User: The target is an acyl carrier protein from an unclassified Microbacterium, possibly just one domain of it: MERKEFMSIDQQDFITRIRGFVADLRGVDESHLEVGLDSDLRNDLDVDSLSSVELALQLDEWYSVELEDADVFEAATVGDLHAVVQSAASTND
The starting minibinder is: SREERELWAILDEYLAPIDSILAQIQRAKAEIAALGGTGPRADELKREKAALMVELGENGRLAKETFRKILEIQARAARESGLN

The predicted pose of the binder on its target:
């Protein structure tokens, strides 16, 4: 039986990376941002279409995955995005 | 640079339809939910939503590739002007 690599993405580590991304986007210190799984990407974090492209590219690099870009744009919350990336990481290869 | 400005214009063109496509997807999702997720109308909406997801993905993929090229130009310029 072929053994496939399975990566479980820690939610707190994911939140930390998203917080850093948003902080860089806004030019502010991460300590000024509250980010959780229920944070709305567009309404709470101001992630627009361009920022979604940037984030999709960054997620591909961070997790060595090839995301379905439509799923990144459709994700409403940080938790939705975590699920998208987790799914991609589980089927990587 | 002129190359970078041209790529930003191309990126803007790929980004322009994304919000409209997303709005159409959200409307389809809401109507499917109102119908209880089943029935001939719900099935039709699921097919429409699937087509919109394909269009979203194509625009998103092209936008991502264009942005990657912009990043490469910016990185090259930084190396050429930076101290090594």
């Amino acid at each position: 039986m072929e053994r496939k690599e399975f990566m479980s993405i820690d939610q707190q580590d994911f939140i930390t990376r998203i917080r850093g991304f948003v902080a860089d986007l806004r030019g502010v210190d991460e300590s000024h941002l509250e980010v959780g799984l229920d944070s709305d990407l567009r309404n709470d974090l101001d992630v627009d279409s361009l920022s979604s492209v940037e984030l999709a590219l960054q997620l591909d690099e961070w997790y060595s995955v090839e995301l379905e870009d439509a799923d990144v744009f459709e994700a409403a919350t940080v938790g939705d995005l975590h699920a998208v990336v987790q799914s991609a990481a589980s089927t990587n290869d | 640079s002129r190359e970078e400005r041209e790529l930003w214009a191309i990126l803007d063109e790929y980004l322009a339809p994304i919000d409209s496509i997303l709005a159409q997807i959200q409307r389809a999702k809401a109507e499917i939910a109102a119908l209880g997720g089943t029935g001939p109308r719900a099935d039709e909406l699921k097919r429409e939503k699937a087509a919109l997801m394909v269009e979203l993905g194509e625009n998103g993929r092209l936008a991502k590739e264009t942005f990657r090229k912009i990043l490469e130009i910016q990185a090259r310029a930084a190396r050429e002007s930076g101290l090594n």
Where does it sit?

Model: Its first two helices lie against a helical surface of the target. The site has a nonpolar portion, with Leu50, Val53, Ala56, Leu57, Ala70 and Phe73, alongside Ser49, Arg42 and the acidic Glu54, Asp60, Asp69, Asp71 and Glu74. All structures and outcomes here are computed, with nothing measured experimentally.

User: What does mutating the binder's phenylalanine 67 to tyrosine do to affinity?

Model: Nothing meaningful; predicted affinity holds steady. Both rings rest against the target's Leu50, Val53, Glu54 and Leu57. The new hydroxyl hydrogen-bonds to Glu54, perhaps only repaying the cost of shedding water. The starting design remains the current lead.

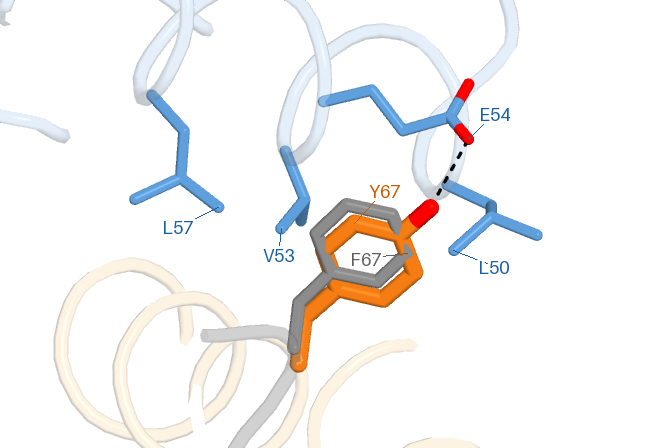
Phenylalanine 67 to tyrosine, with the old side chain gray, the new one orange, and the target's Leu50, Val53, Glu54 and Leu57 blue. In every panel, a dashed line is a polar contact in that particular model; the discussion ignores those that don't recur across predictions.

User: Suppose someone swapped glycine 57 to alanine. Would that be an upgrade?

Model: No, a predicted downgrade, so it is dropped. Either residue only grazes the target's Ala70, but the binder's Met53 loses its contact with that alanine. Even a methyl group may disturb the fit here.

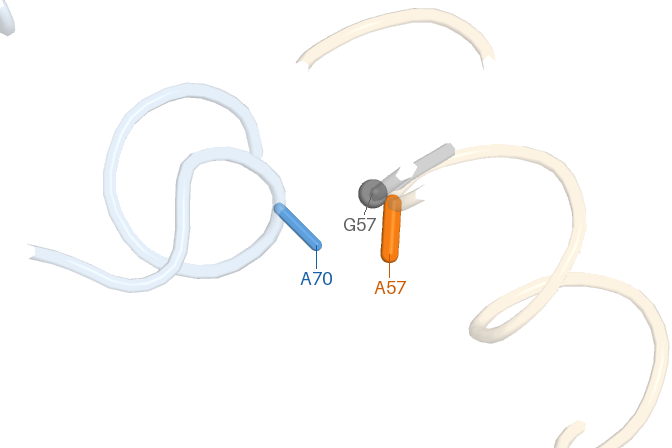
Glycine 57 to alanine, beside the target's Ala70.

User: Does leucine 22 to asparagine improve binding?

Model: Yes, it is predicted to, and this variant becomes the current lead. Leucine leans on the target's Phe73, whereas asparagine hydrogen-bonds to that residue's backbone. The binder's Leu56 also gains contact with the target's Glu74, and its Lys64 with Phe73. The short amide seems to anchor the backbone while letting its neighbors settle closer.

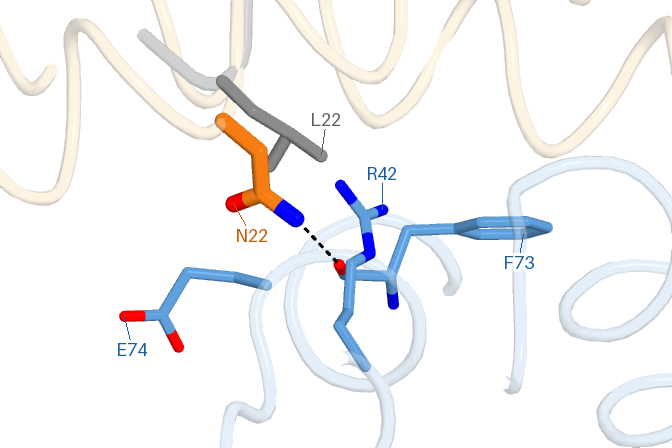
Leucine 22 to asparagine, with the target's Arg42, Phe73 and Glu74.

User: If we introduced phenylalanine 67 to leucine, should we expect improvement?

Model: No, expect no meaningful change; Phe67 stays. Leucine keeps the target's Val53, Glu54 and Leu57 but misses Leu50. The binder's Ile18 leaves the target's Phe73, while its Ala63 and Lys64 pick up Val53. An aromatic ring appears optional here.

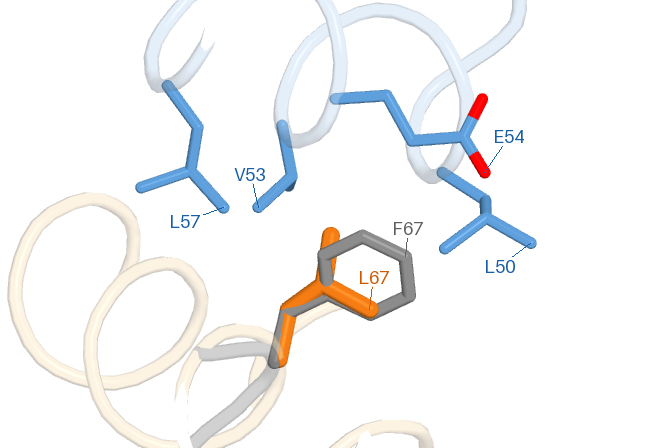
Phenylalanine 67 to leucine, with the target's Leu50, Val53, Glu54 and Leu57.

User: What do leucine 15 to phenylalanine and phenylalanine 67 to glutamine do together?

Model: They lower predicted affinity sharply and are discarded. The original residues both touch the target's Leu50, and the variant has no reliable docked arrangement. Extra bulk at 15 or polarity at 67 could spoil that nonpolar patch, but their effects can't be separated.

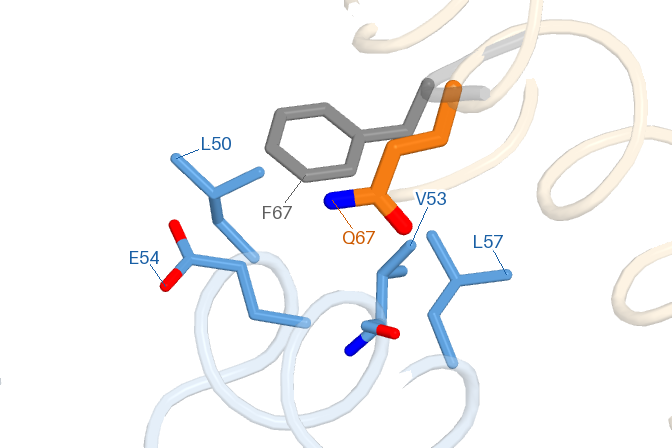
Phenylalanine 67 to glutamine, laid onto the earlier design's pose, with the target's Leu50, Val53, Glu54 and Leu57.

User: Would swapping arginine 61 to asparagine be an upgrade?

Model: No, a downgrade in predicted binding, so Arg61 stays. Arginine hardly reaches the target's Asp69, while asparagine hydrogen-bonds to it. However, the binder's Lys64 loses the target's Phe73, and removing a positive charge near an acidic surface may cost more than the bond returns.

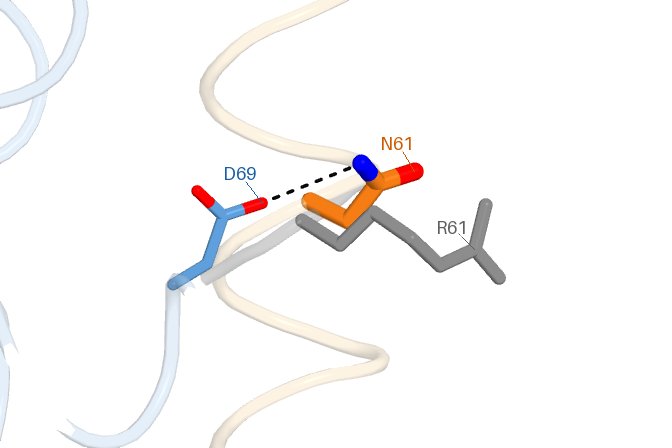
Arginine 61 to asparagine, beside the target's Asp69.

User: Does combining lysine 29 to tyrosine with lysine 64 to leucine improve binding?

Model: No, predicted binding is far worse, and neither is kept. In the current lead, Lys29 forms a salt bridge with the target's Glu74. Lys64 pairs with the target's Asp60 and Asp69 while lying along Ala56, Leu57 and Phe73. The variant finds no convincing pose, plausibly because neither replacement can pair with those charges.

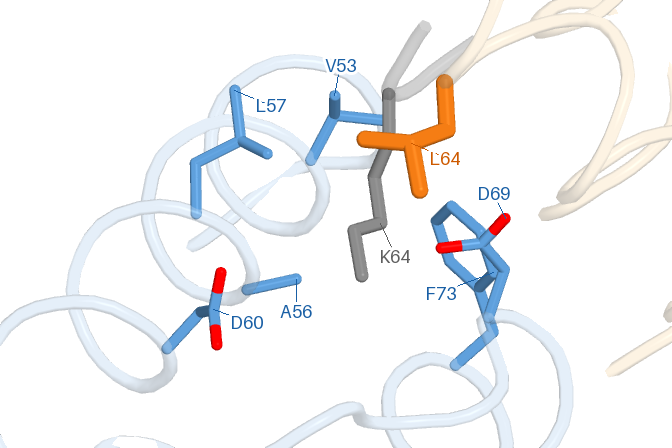
Lysine 64 to leucine, with the target's Val53, Ala56, Leu57, Asp60, Asp69 and Phe73.

User: If we introduced leucine 15 to glutamine and arginine 61 to histidine, should the binder improve?

Model: No, expect a steep decline; both are dropped. Gln15 keeps the target's Leu50 but loses Ser49, and His61, like arginine, only skims Asp69. The binder's Leu11 gains Leu50 and its Asp19 bonds to Ser49, but its Phe67 loses Leu50 and its Lys64 loses Phe73. Polarity at 15 and lost charge at 61 are both suspects.

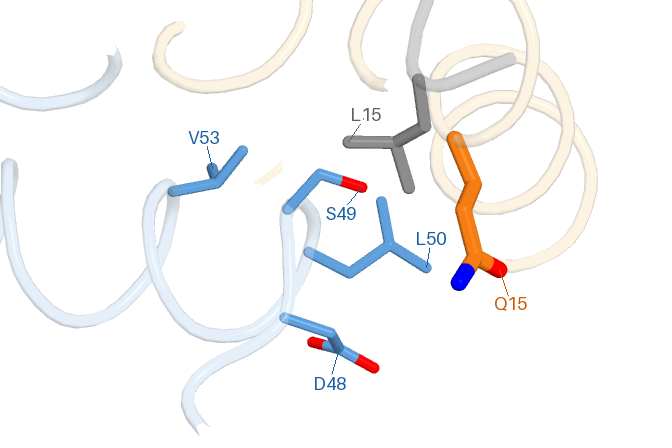
Leucine 15 to glutamine, with the target's Asp48, Ser49, Leu50 and Val53.

User: What do glycine 57 to glutamine and arginine 61 to tyrosine do to affinity?

Model: They lower it in the prediction, so the current lead stands. Gln57 now presses against the target's Asp69 and Ala70, hydrogen-bonding to both backbones and to the aspartate's side chain. Tyr61 remains marginal at Asp69. The binder's Lys49 gains a salt bridge to the target's Glu74, while its Lys64 trades Ala56 and Phe73 for Val53. The added bonds apparently don't offset the shifted packing or lost charge.

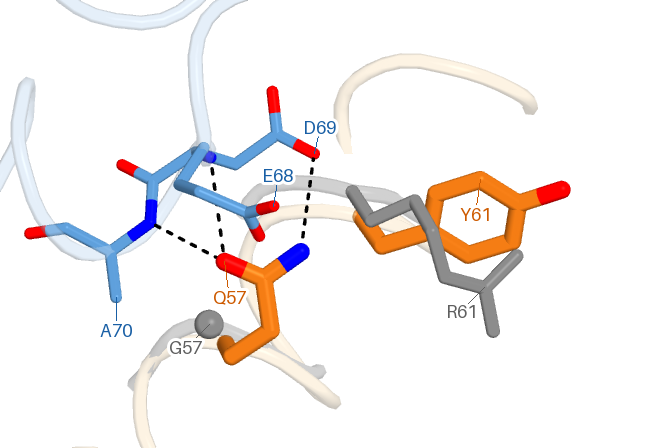
Glycine 57 to glutamine and arginine 61 to tyrosine, with the target's Glu68, Asp69 and Ala70.

User: Suppose we swapped arginine 68 to asparagine. An upgrade?

Model: No, more of a wash in predicted binding, and it isn't adopted. Arginine only brushes the target's Leu57 and Asp60, while asparagine settles against Leu57. This peripheral position seems to contribute little either way.

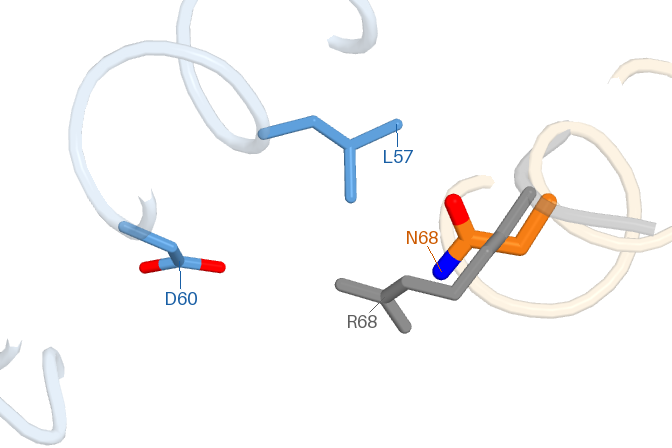
Arginine 68 to asparagine, with the target's Leu57 and Asp60.

User: Does isoleucine 18 to aspartate improve binding?

Model: No, it makes predicted binding much worse, so Ile18 stays. Isoleucine nestles against the target's Ser49 and Phe73, and aspartate scarcely reaches either. It probably loses nonpolar packing while bringing an unpaired negative charge toward an already acidic target.

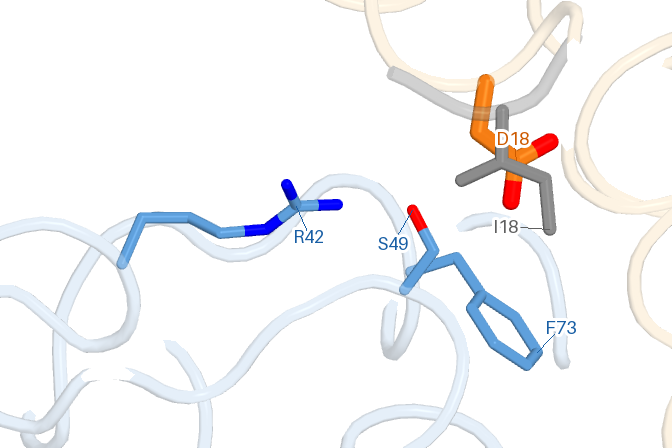
Isoleucine 18 to aspartate, with the target's Arg42, Ser49 and Phe73.

User: Should we expect improvement from methionine 53 to leucine?

Model: No, expect about the same, and Met53 is retained. Methionine spans the target's Ala70 and Glu74, while the shorter leucine touches only Glu74. That Ala70 contact alone appears dispensable.

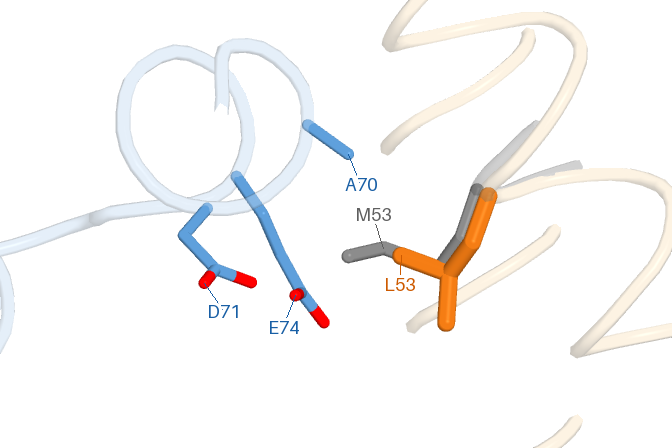
Methionine 53 to leucine, with the target's Ala70, Asp71 and Glu74.

User: What does glycine 60 to leucine do to affinity?

Model: It lowers predicted affinity greatly and is rejected. Glycine just grazes the target's Phe73, while leucine contacts both Phe73 and Asp69. But the binder's Asn22 loses its backbone bond, its Lys64 loses Phe73, and its Leu56 loses the target's Glu74. The bulk likely wedges the surfaces apart.

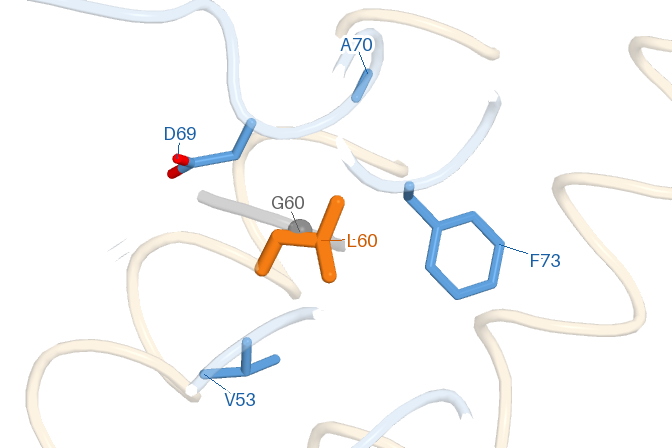
Glycine 60 to leucine, with the target's Val53, Asp69, Ala70 and Phe73.

User: Suppose someone swapped proline 17 to arginine and lysine 49 to histidine. Would that be an upgrade?

Model: Yes, a predicted upgrade, and both join Asn22 in the current lead. His49 hydrogen-bonds to the target's Glu74, where lysine has no lasting contact. Neither residue at 17 engages the target, though replacing proline could steady the first helix, and arginine adds positive charge. Either mutation could be responsible.

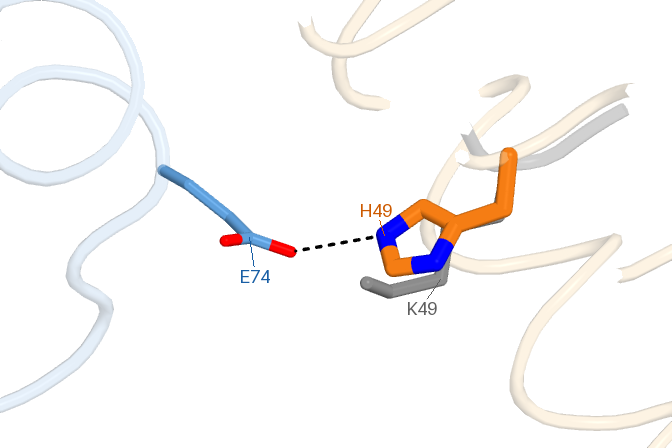
Lysine 49 to histidine, beside the target's Glu74.

User: Does leucine 11 to phenylalanine with lysine 64 to leucine improve binding?

Model: No, predicted binding is far worse, and both are discarded. Phe11 covers the target's Leu50 and Val53, where leucine hardly touches Leu50. Leu64 meets the target's Val53, Ala56 and Phe73 but gives up the salt bridges to Asp60 and Asp69. The binder shifts, losing the contacts made by its Trp8 and Lys29 and the backbone bond from its Asn22. Both variants lacking Lys64 fare badly, suggesting it matters, though neither isolates it.

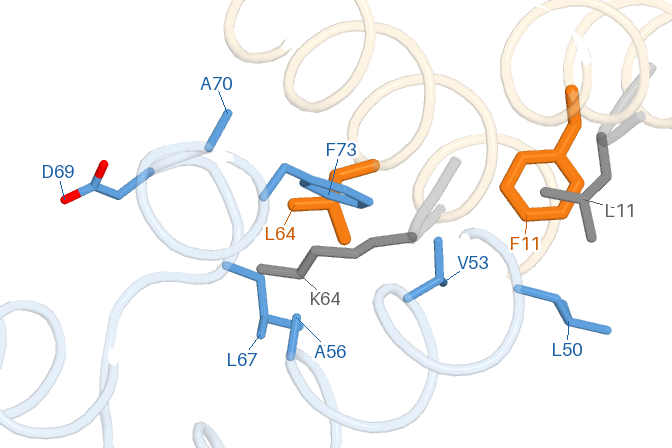
Lysine 64 to leucine and leucine 11 to phenylalanine, with target residues including Leu50, Val53, Ala56, Asp69 and Phe73.

User: If we introduced leucine 15 to tyrosine, should we expect improvement?

Model: No, expect a decline; Leu15 stays. Tyrosine keeps the target's Ser49 but exchanges Leu50 for Val53, and the binder's His49 loses its bond to the target's Glu74. Leucine's compact, nonpolar shape seems to fit better than a large ring.

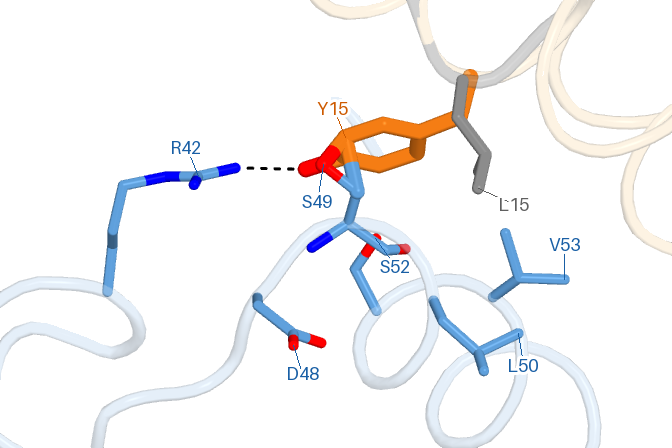
Leucine 15 to tyrosine, with target residues including Ser49, Leu50 and Val53.

User: What do isoleucine 18 to tryptophan and aspartate 19 to phenylalanine do to affinity?

Model: They lower predicted affinity and aren't kept. Trp18 retains the target's Phe73, bonds to its backbone and adds Ser49 and Ser52. Phe19 lies against the target's Arg42 and Ser49, but cannot replace aspartate's salt bridge to Arg42. The binder's His49 also loses the target's Glu74. The added surface may not repay those polar losses.

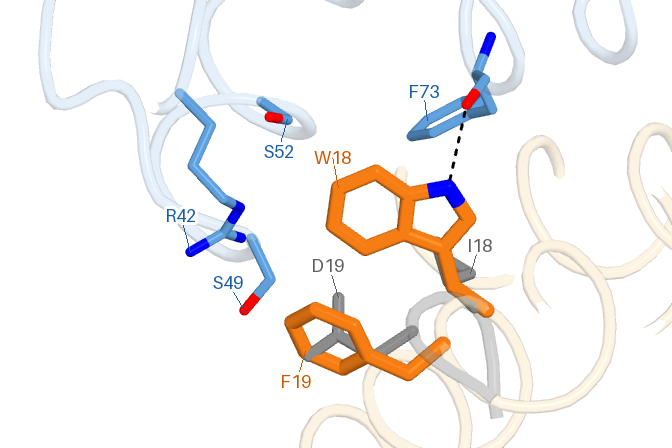
Isoleucine 18 to tryptophan and aspartate 19 to phenylalanine, with the target's Arg42, Ser49, Ser52 and Phe73.

User: Would alanine 9 to proline with histidine 49 to lysine be an upgrade?

Model: No, the prediction is a wash, leaving the current lead unchanged. Position 9 stays clear of the target, while Lys49 replaces histidine's hydrogen bond to the target's Glu74 with a salt bridge. Either partner seems acceptable, hinting that Arg17 may have contributed to the earlier gain.

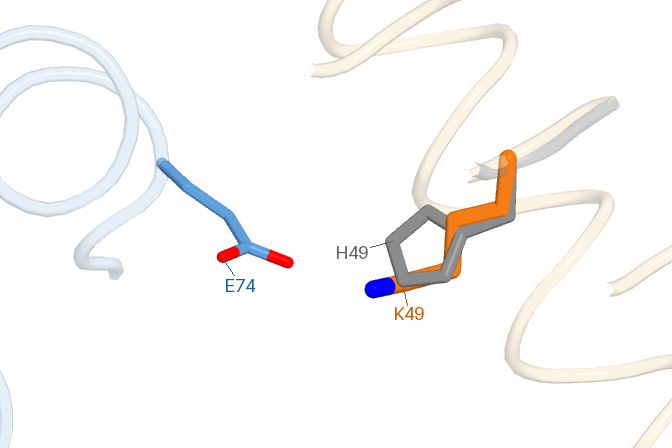
Histidine 49 to lysine, beside the target's Glu74.

User: Does methionine 53 to arginine improve binding?

Model: No, it is roughly neutral in the prediction, so Met53 stays. Arginine keeps contact with the target's Ala70 and Glu74 and adds salt bridges to Asp71 and Glu74. The binder's Leu56 loses Ala70, while its Ala63 gains the target's Val53. Water may compete for the new charge pairs, limiting their value.

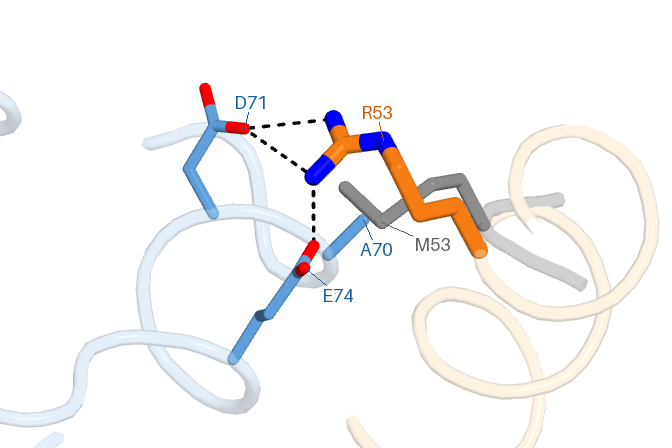
Methionine 53 to arginine, with the target's Ala70, Asp71 and Glu74.

User: Which design comes out best?

Model: The one carrying leucine 22 to asparagine, proline 17 to arginine and lysine 49 to histidine. It has a confidently modelled interface and better predicted binding than the start.
Its sequence is: SREERELWAILDEYLARIDSINAQIQRAKAEIAALGGTGPRADELKREHAALMVELGENGRLAKETFRKILEIQARAARESGLN

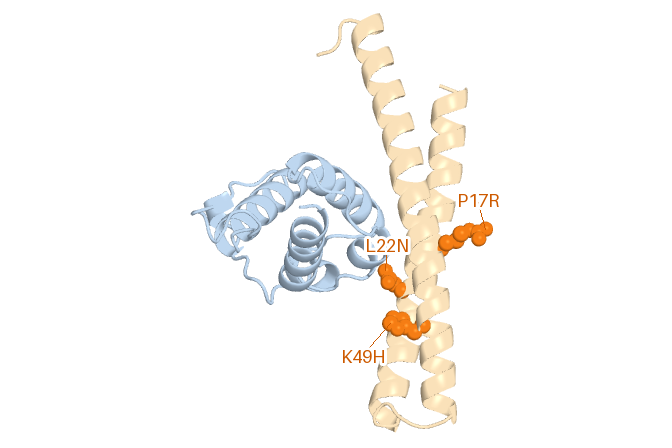
The final complex, with the target pale blue, the binder pale orange and side chains that differ from the start as orange spheres.

User: What does this target want from a binder?

Model: The predictions favor well-fitted nonpolar side chains ringed by polar partners. The binder's Trp8, Leu15 and Phe67 cover the target's Leu50 region, with tyrosine or leucine also acceptable at 67. The binder's Ile18 and Leu56 meet the target's Phe73, and asparagine at 22 bonds to its backbone.

Around these, the favored design pairs its Asp19 with the target's Arg42, its Lys64 with Asp60 and Asp69, and its Lys29 and His49 with Glu74, although those pairings aren't tested singly. Binder positions 53 and 68 tolerate change.

The predictions argue against enlarging the binder's Gly57 or Gly60, putting a negative charge at 18 or a bulky ring at 15, and replacing Arg61 or, less certainly, Lys64. New contacts that displace existing ones tend to bring no predicted gain.